# Sequence changes in a minibinder against NAD(+) diphosphatase

The target was NAD(+) diphosphatase from Eubacteriales.

Target sequence: MIQDIFPHVFHNEFHERSSLPGDLVTVLAGGKTYLTPSGTFPTAAEVKALGVEEGDLVYLFEIDQTAFFLLRTIPDAVKAALAERGTGVFRNMKPTYLALAGATALHLSAWYRSNRFCGCCGGAMERDKVERAMRCPSCGQIVYPRINPAVLAAVRHRDKLLLTHYANRPNATRYALVAGFTEIGETLEDTVRREVMEEVHLPIKNIRYHGSQPWGFAGNIMVGFWADLDSEDETVILDRSELDEGVWLSREEIPVEENPASLTHTMIQLFRQGKDPQ

Starting binder sequence: DDIERQIELYRELTRMLIDYNEEAYERGVSEDEARRFLRRFKRLAREFGADGIDDPIDNFFFGVDDQDLLFLLLYLRRRYRALKRERRRRR

Folding the sequences together gives this model.
Amino acid sequence: MIQDIFPHVFHNEFHERSSLPGDLVTVLAGGKTYLTPSGTFPTAAEVKALGVEEGDLVYLFEIDQTAFFLLRTIPDAVKAALAERGTGVFRNMKPTYLALAGATALHLSAWYRSNRFCGCCGGAMERDKVERAMRCPSCGQIVYPRINPAVLAAVRHRDKLLLTHYANRPNATRYALVAGFTEIGETLEDTVRREVMEEVHLPIKNIRYHGSQPWGFAGNIMVGFWADLDSEDETVILDRSELDEGVWLSREEIPVEENPASLTHTMIQLFRQGKDPQ
Amino acid sequence: DDIERQIELYRELTRMLIDYNEEAYERGVSEDEARRFLRRFKRLAREFGADGIDDPIDNFFFGVDDQDLLFLLLYLRRRYRALKRERRRRR
């Protein structure tokens, strides 16, 4: 997963500071990023040589001793000197901590953009100097980064796992798990139970947390759970639209995937390997 | 206020995402192809009323990943489920 950055250390505590020449800059605009010709983040020195001022840089976080800054007001000289790429490129950046940095910068950039004005009074918001927050100087409202939770449900029955795949493609090669967003007022376990019932009409029990994966590309956190079928009848009942199908696969029927990148595929492979909880 | 039209848009949008993802994994997708799919998808997504998901859409079409696909499908499905509930209530 892009969060697997050992031995590098993610320092997410907020402590705004001025950039150093070797600090890195995430240059972001409208689903695009600007990278060096070699395919990495430009340094603070490089963007300042192209006319960027310290005041244009927004402190984000640190990895090891390197700070990452956000640049969204992009001079023409920067656009001309750097290579434009789709932000999806961040997923494949190496070393892996650069992928984590890119994903997290996207999340924060979207959040800063969507909180320029106060939702209570309409006044202009300012970045707080002490916390990672936006503050309204007019009415005192404070807004923190928004992280939208979604759940994954790995539902087991005997020695089989409930998997989903898309309808009208019965030979599809990729499987998924039941998933869904939380709704207001639910526990994550409530969300798991509700989403399994809504998607495949099966009762479940023994809901257990597995792990989580932040997904800054969409402003979300994915939270994985194991569960067991709470019925002798394993019959899957789908929505009449039939956009996806549910199927029970044995460990031997599950395709092998080496080094899965997502929490979904990680959990599927753990089940295949007999490493699911007892 | 055409609920049936909106439900058909959901089906078309989800089909487009699934087909695009499959093409990208099987043979790859050029930047020009990605831009064409993105323009068509955004036009239909706007008619569907898919509010505020432009960044996830751009991230998906310019760097396909199964987890981005999942989140886009979940965003569309949330609105679709609301439309289905409204259709039942009006009957």

All structures and effects on binding described here were computed predictions, not measurements.

1. In predicted binding, the Y25R variant was improved, and it became the best design so far. Y25, on the binder's first helix, had rested against target R174, and the change put a positive charge beside that arginine. This would ordinarily be unfavorable, so the local contact did not explain the gain. Shifts elsewhere may have contributed, including a new contact between binder T14 and target L243.

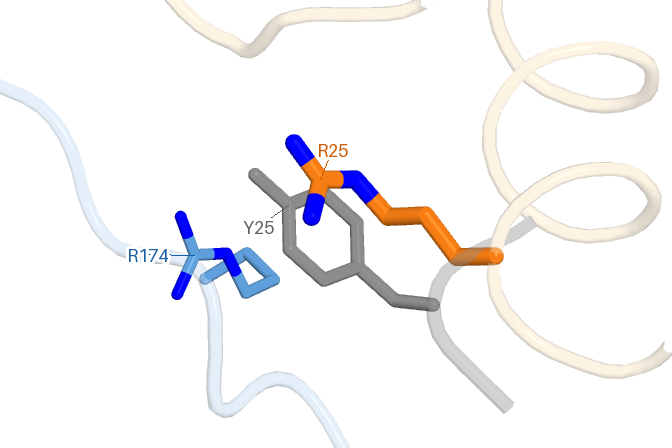
Y25R beside target R174, with the old side chain in gray, the new one in orange and the target in blue. The close-ups each come from a single predicted structure, whose polar contacts are dashed; the discussion ignores those that don't recur across predictions.

2. D68T made predicted binding stronger and was carried forward. The aspartate, early in the binder's fourth helix, had formed a salt bridge with target R91 and a hydrogen bond with target W215. Threonine kept only the hydrogen bond, while R91 gained one to the backbone of binder V64. Binder D55 and N59 also met target A110 and L106, respectively, so a neutral side chain may have let this region seat better.

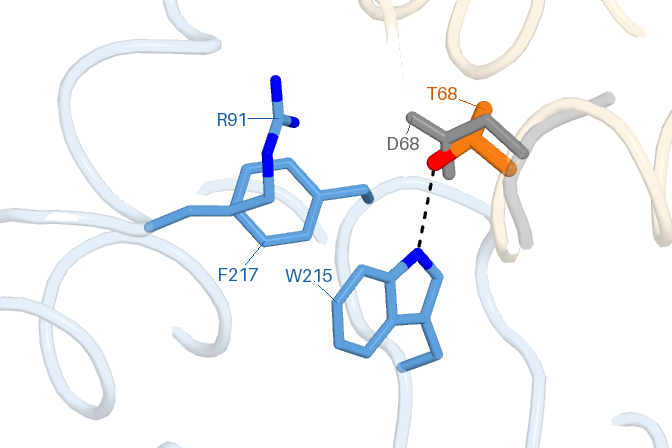
D68T with target R91, W215 and F217.

3. With Q67E swapped in, the binder was predicted to bind much like the best design so far, and the change was not kept. Glutamate at this fourth-helix position lay against target W215 and S262, as the similarly shaped glutamine had. It added a hydrogen bond to target T264, without evident benefit.

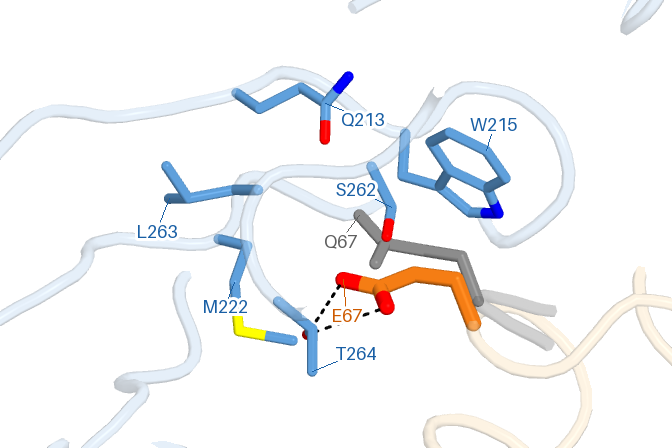
Q67E among target Q213, W215, S262 and T264.

4. For Y10P+D66V+L74F, predicted binding was far weaker than that of the best design so far, and the variant was dropped. Y10 had only grazed target S241, but proline could have disrupted the first helix. In the fourth, V66 exchanged a salt bridge with target R174 for contact with target H265, while F74 put more bulk against the same target stretch, A179 to F181. Any of these could have caused the loss.

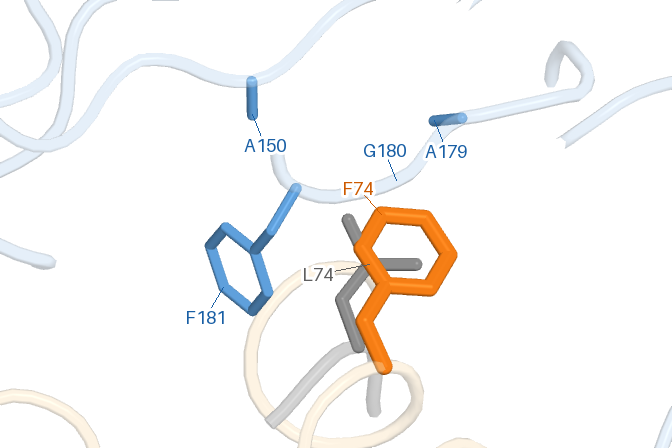
L74F against target A179, G180 and F181.

5. As far as modelled binding went, the I7Y variant was essentially unchanged and was not retained. I7, in the first helix, had made no consistent contact with the target. Tyrosine reached target L243 and hydrogen-bonded to the backbone of target R240, but extending this edge of the interface apparently added little.

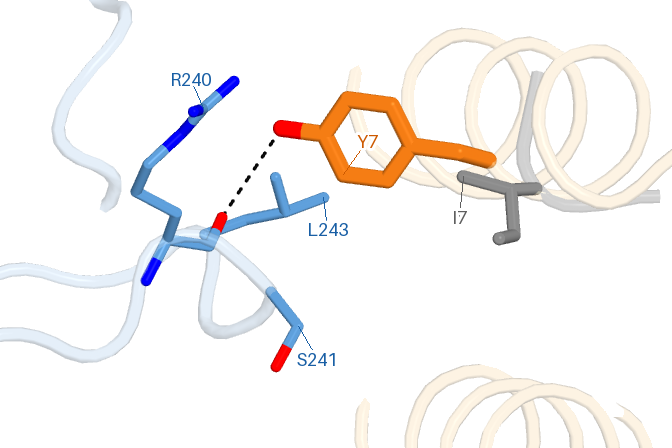
I7Y near target R240, S241 and L243.

6. P56L+Q67W+L74M made computed binding far weaker and was discarded. L56, in the third helix, still touched target A218, and M74 still lay along target A179 to F181. W67 reached further than glutamine, adding target Q213, M222, L263 and T264, while binder D65 lost contact with target W215. The large indole may have displaced its neighbors, although its effect could not be separated from the other changes.

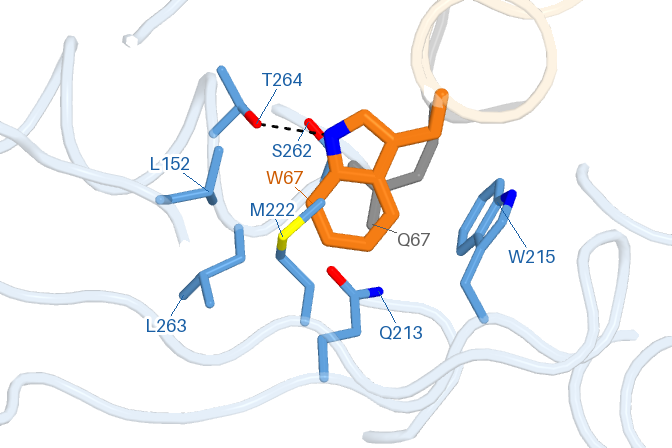
Q67W among target Q213, W215, M222, L263 and T264.

7. Given D55K+D65N+Y75Q, the design ended up a far weaker binder in the prediction and was set aside. Lysine at 55, in the third helix, lost the contact with target A110 and the salt bridge to target R113. Loop residue N65 lost the salt bridge to target R91 but hydrogen-bonded to target W215, and Q75, in the fourth helix, stayed on target F181 without bonding to target N220. The missing charge pairs were a plausible cause, though neither was tested alone.

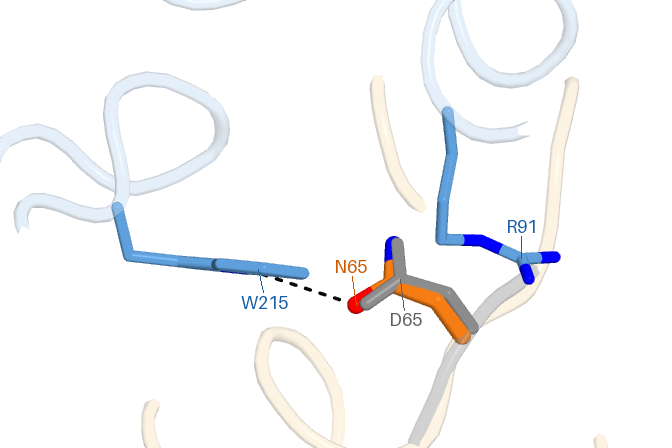
D65N with target R91 and W215.

8. The Y80F variant's predicted binding was on par with that of the best design so far, so tyrosine stayed. Y80, late in the fourth helix, had only brushed target S241, whereas phenylalanine settled against both S241 and its neighbor E242. The hydroxyl seemed dispensable, and the closer fit brought no clear advantage.

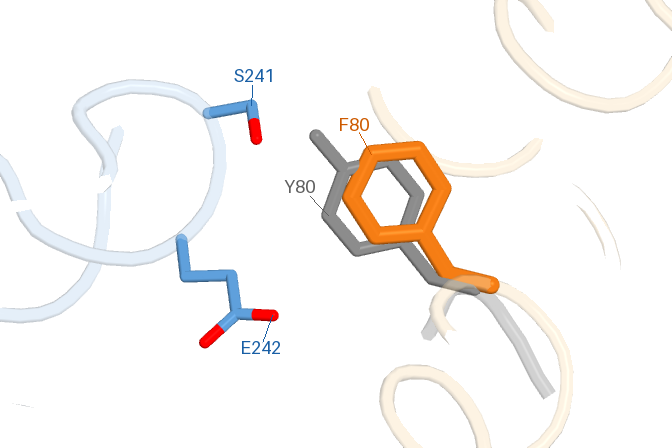
Y80F beside target S241 and E242.

9. In terms of predicted binding, the E31S+A50L+F71I variant was improved, and all three changes were carried forward. S31, in the second helix, gave up a salt bridge with target K32 but also removed a negative charge near target E84. Loop position 50 had no lasting target contact before or after. In the fourth helix, I71 occupied the same pocket as phenylalanine, formed by target F181, W215, A218, N220 and M222, and binder Q67 gained contacts with target M222 and the T264 backbone. The smaller side chain may have let the helix settle, but no variant isolated it.

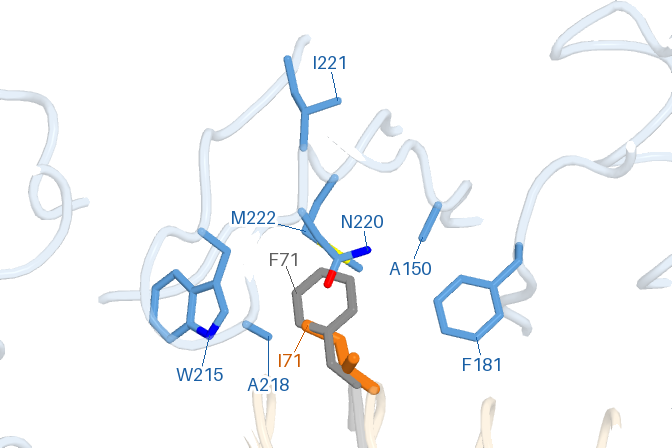
F71I among target F181, W215, A218, N220 and M222.

10. R11N made no real difference to predicted binding and was not adopted. Arginine and asparagine both merely skimmed target S241 and L243 from the first helix, so there was probably little interaction to lose.

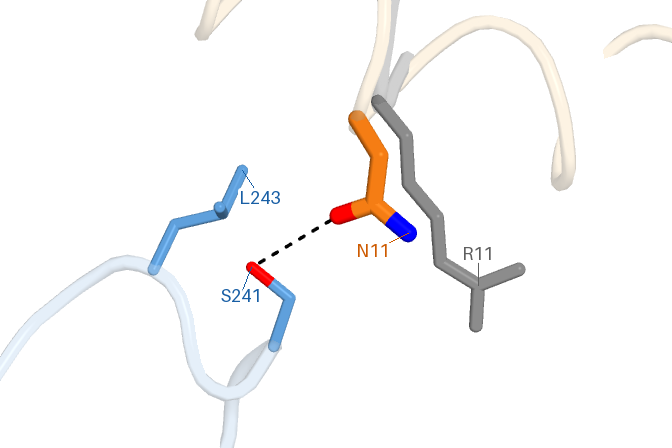
R11N near target S241 and L243.

11. With I7Y+R15D+Q67E in place, the binder was expected to bind about as well as the best design so far, which stood. Y7 leaned on target S241 and L243, and first-helix position 15 traded a glancing contact with target L243 for equally light ones with target N168 and R169. E67 kept a hydrogen bond to target T264 but lost those to its backbone and to target Q213. These differences were either minor or offsetting.

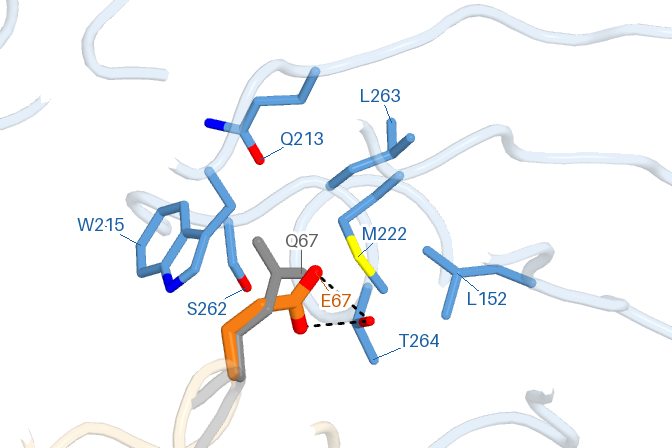
Q67E with target Q213, W215, M222, S262 and T264.

12. For R25Y+S31E+T68D, modelled binding was weaker than that of the best design so far, and these reversions to the starting residues were rejected. Y25 again rested on target R174, and E31 and D68 recovered their salt bridges with target K32 and R91. The backbone hydrogen bond from binder V64 to R91 disappeared. The loss agreed with the first two variants, but left the contribution of position 31 unresolved.

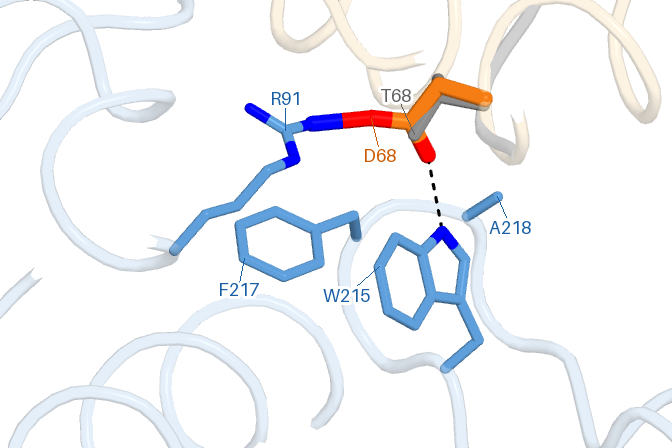
T68D with target R91, W215, F217 and A218.

13. Predicted binding was unchanged for Q67E, now tried alone on the newer background, and glutamine was retained. Glutamate preserved the contacts with target W215, M222 and S262 and a hydrogen bond to T264, but again lacked the bonds to target Q213 and the T264 backbone. The site appeared to accept either an amide or an acid of this size.

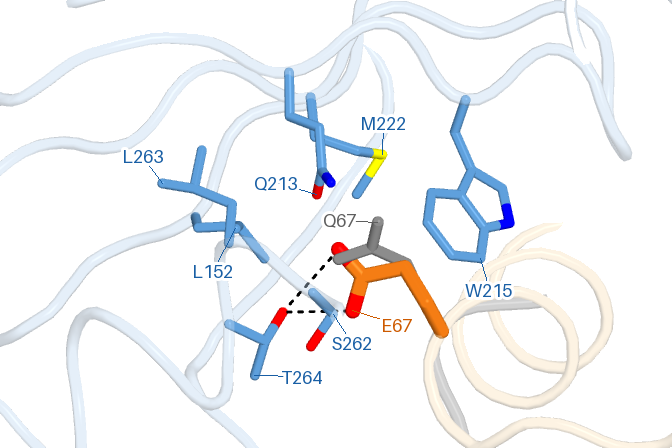
Q67E surrounded by target Q213, W215, M222, S262 and T264.

14. V64P left computed binding about the same and was not taken forward. This residue, in the loop before the fourth helix, hydrogen-bonded to target R91 through its backbone in both designs. Proline lacks an amide hydrogen but still offers a carbonyl, which was presumably what the arginine needed.

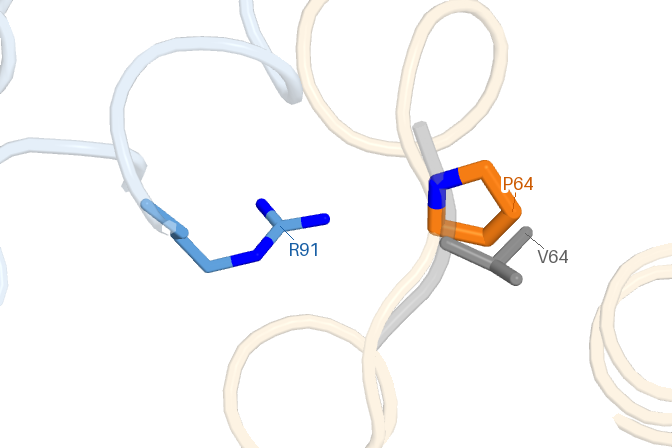
V64P beside target R91.

15. After T14S+E22D+S31D was introduced, the binder came out level with the best design so far in predicted binding, and none of the changes was kept. On the first helix, the shorter S14 still touched target L243, and D22 held the salt bridge to target R169 despite less side-chain contact. D31 paired with target K32 but sat near target E84, so attraction and repulsion may have balanced.

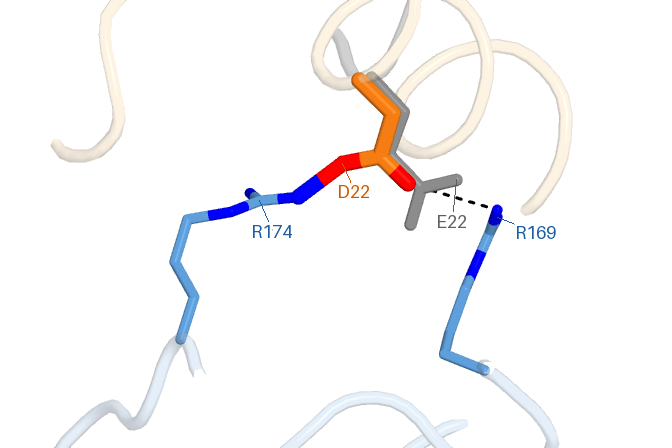
E22D with target R169 and R174.

16. The D1G variant's expected binding matched that of the best design so far, which remained in place. Neither residue at the binder's N-terminus engaged the target consistently, in keeping with the lack of effect.

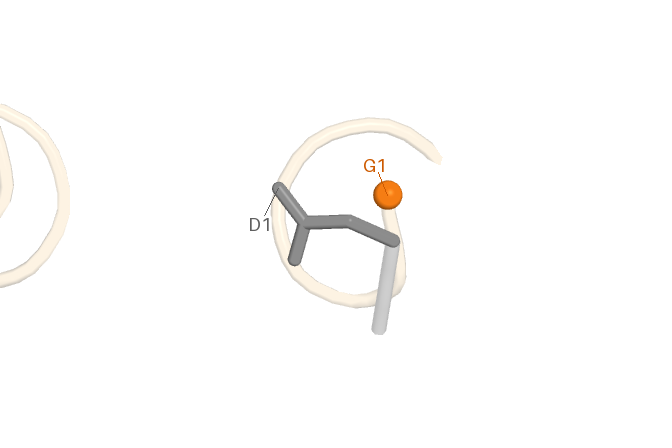
D1G, with no target residue close enough to be drawn.

17. In modelled binding, the L74I variant was about the same, and leucine was kept. Isoleucine covered target A179, G180 and F181 just as leucine had, suggesting that branching mattered little at this size. Binder R77 lost its salt bridge to target E195 at no apparent cost.

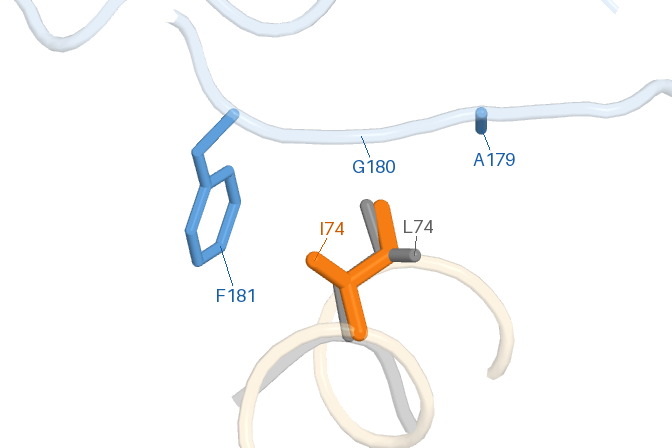
L74I against target A179, G180 and F181.

The best design overall was variant 9, which carried Y25R+E31S+A50L+D68T+F71I relative to the start. It was predicted to bind far better than the starting design, and its interface was modelled with confidence.

Final binder sequence: DDIERQIELYRELTRMLIDYNEEARERGVSSDEARRFLRRFKRLAREFGLDGIDDPIDNFFFGVDDQTLLILLLYLRRRYRALKRERRRRR

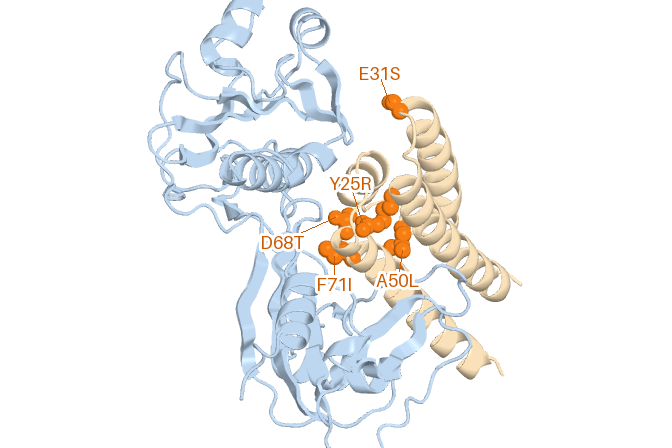
The final complex, with the target in pale blue, the binder in pale orange and side chains that differ from the start as orange spheres.

The predictions favored a binder whose fourth helix laid hydrophobic side chains across target A179 to F181 and into the pocket lined by W215 and M222. Binder L70, I71, L74 and Y75 formed this face, with isoleucine equally acceptable at 74. Beside them, threonine was preferred to aspartate at 68, and either glutamine or glutamate suited 67. Arginine was preferred to tyrosine at 25, for reasons the contacts did not reveal.

Around that core, the favored design largely complemented the target's charges. Binder D55, D65 and D66 paired with target R113, R91 and R174, respectively, and binder D19 and E22 with target R169. Binder R77, R81 and K84, which were never varied, faced an acidic target patch including E195, E198, E199 and D239. Changes at binder positions 1, 7, 11, 64 and 80 offered little.

The predictions argued against removing the acids at 55, 65 and 66, placing large aromatics at 67 or 74, or putting proline within the first helix. Each warning came from combined changes, however, and P56L, L74M and Y75Q shared the suspicion. An added contact or salt bridge was not by itself a reliable sign of stronger predicted binding.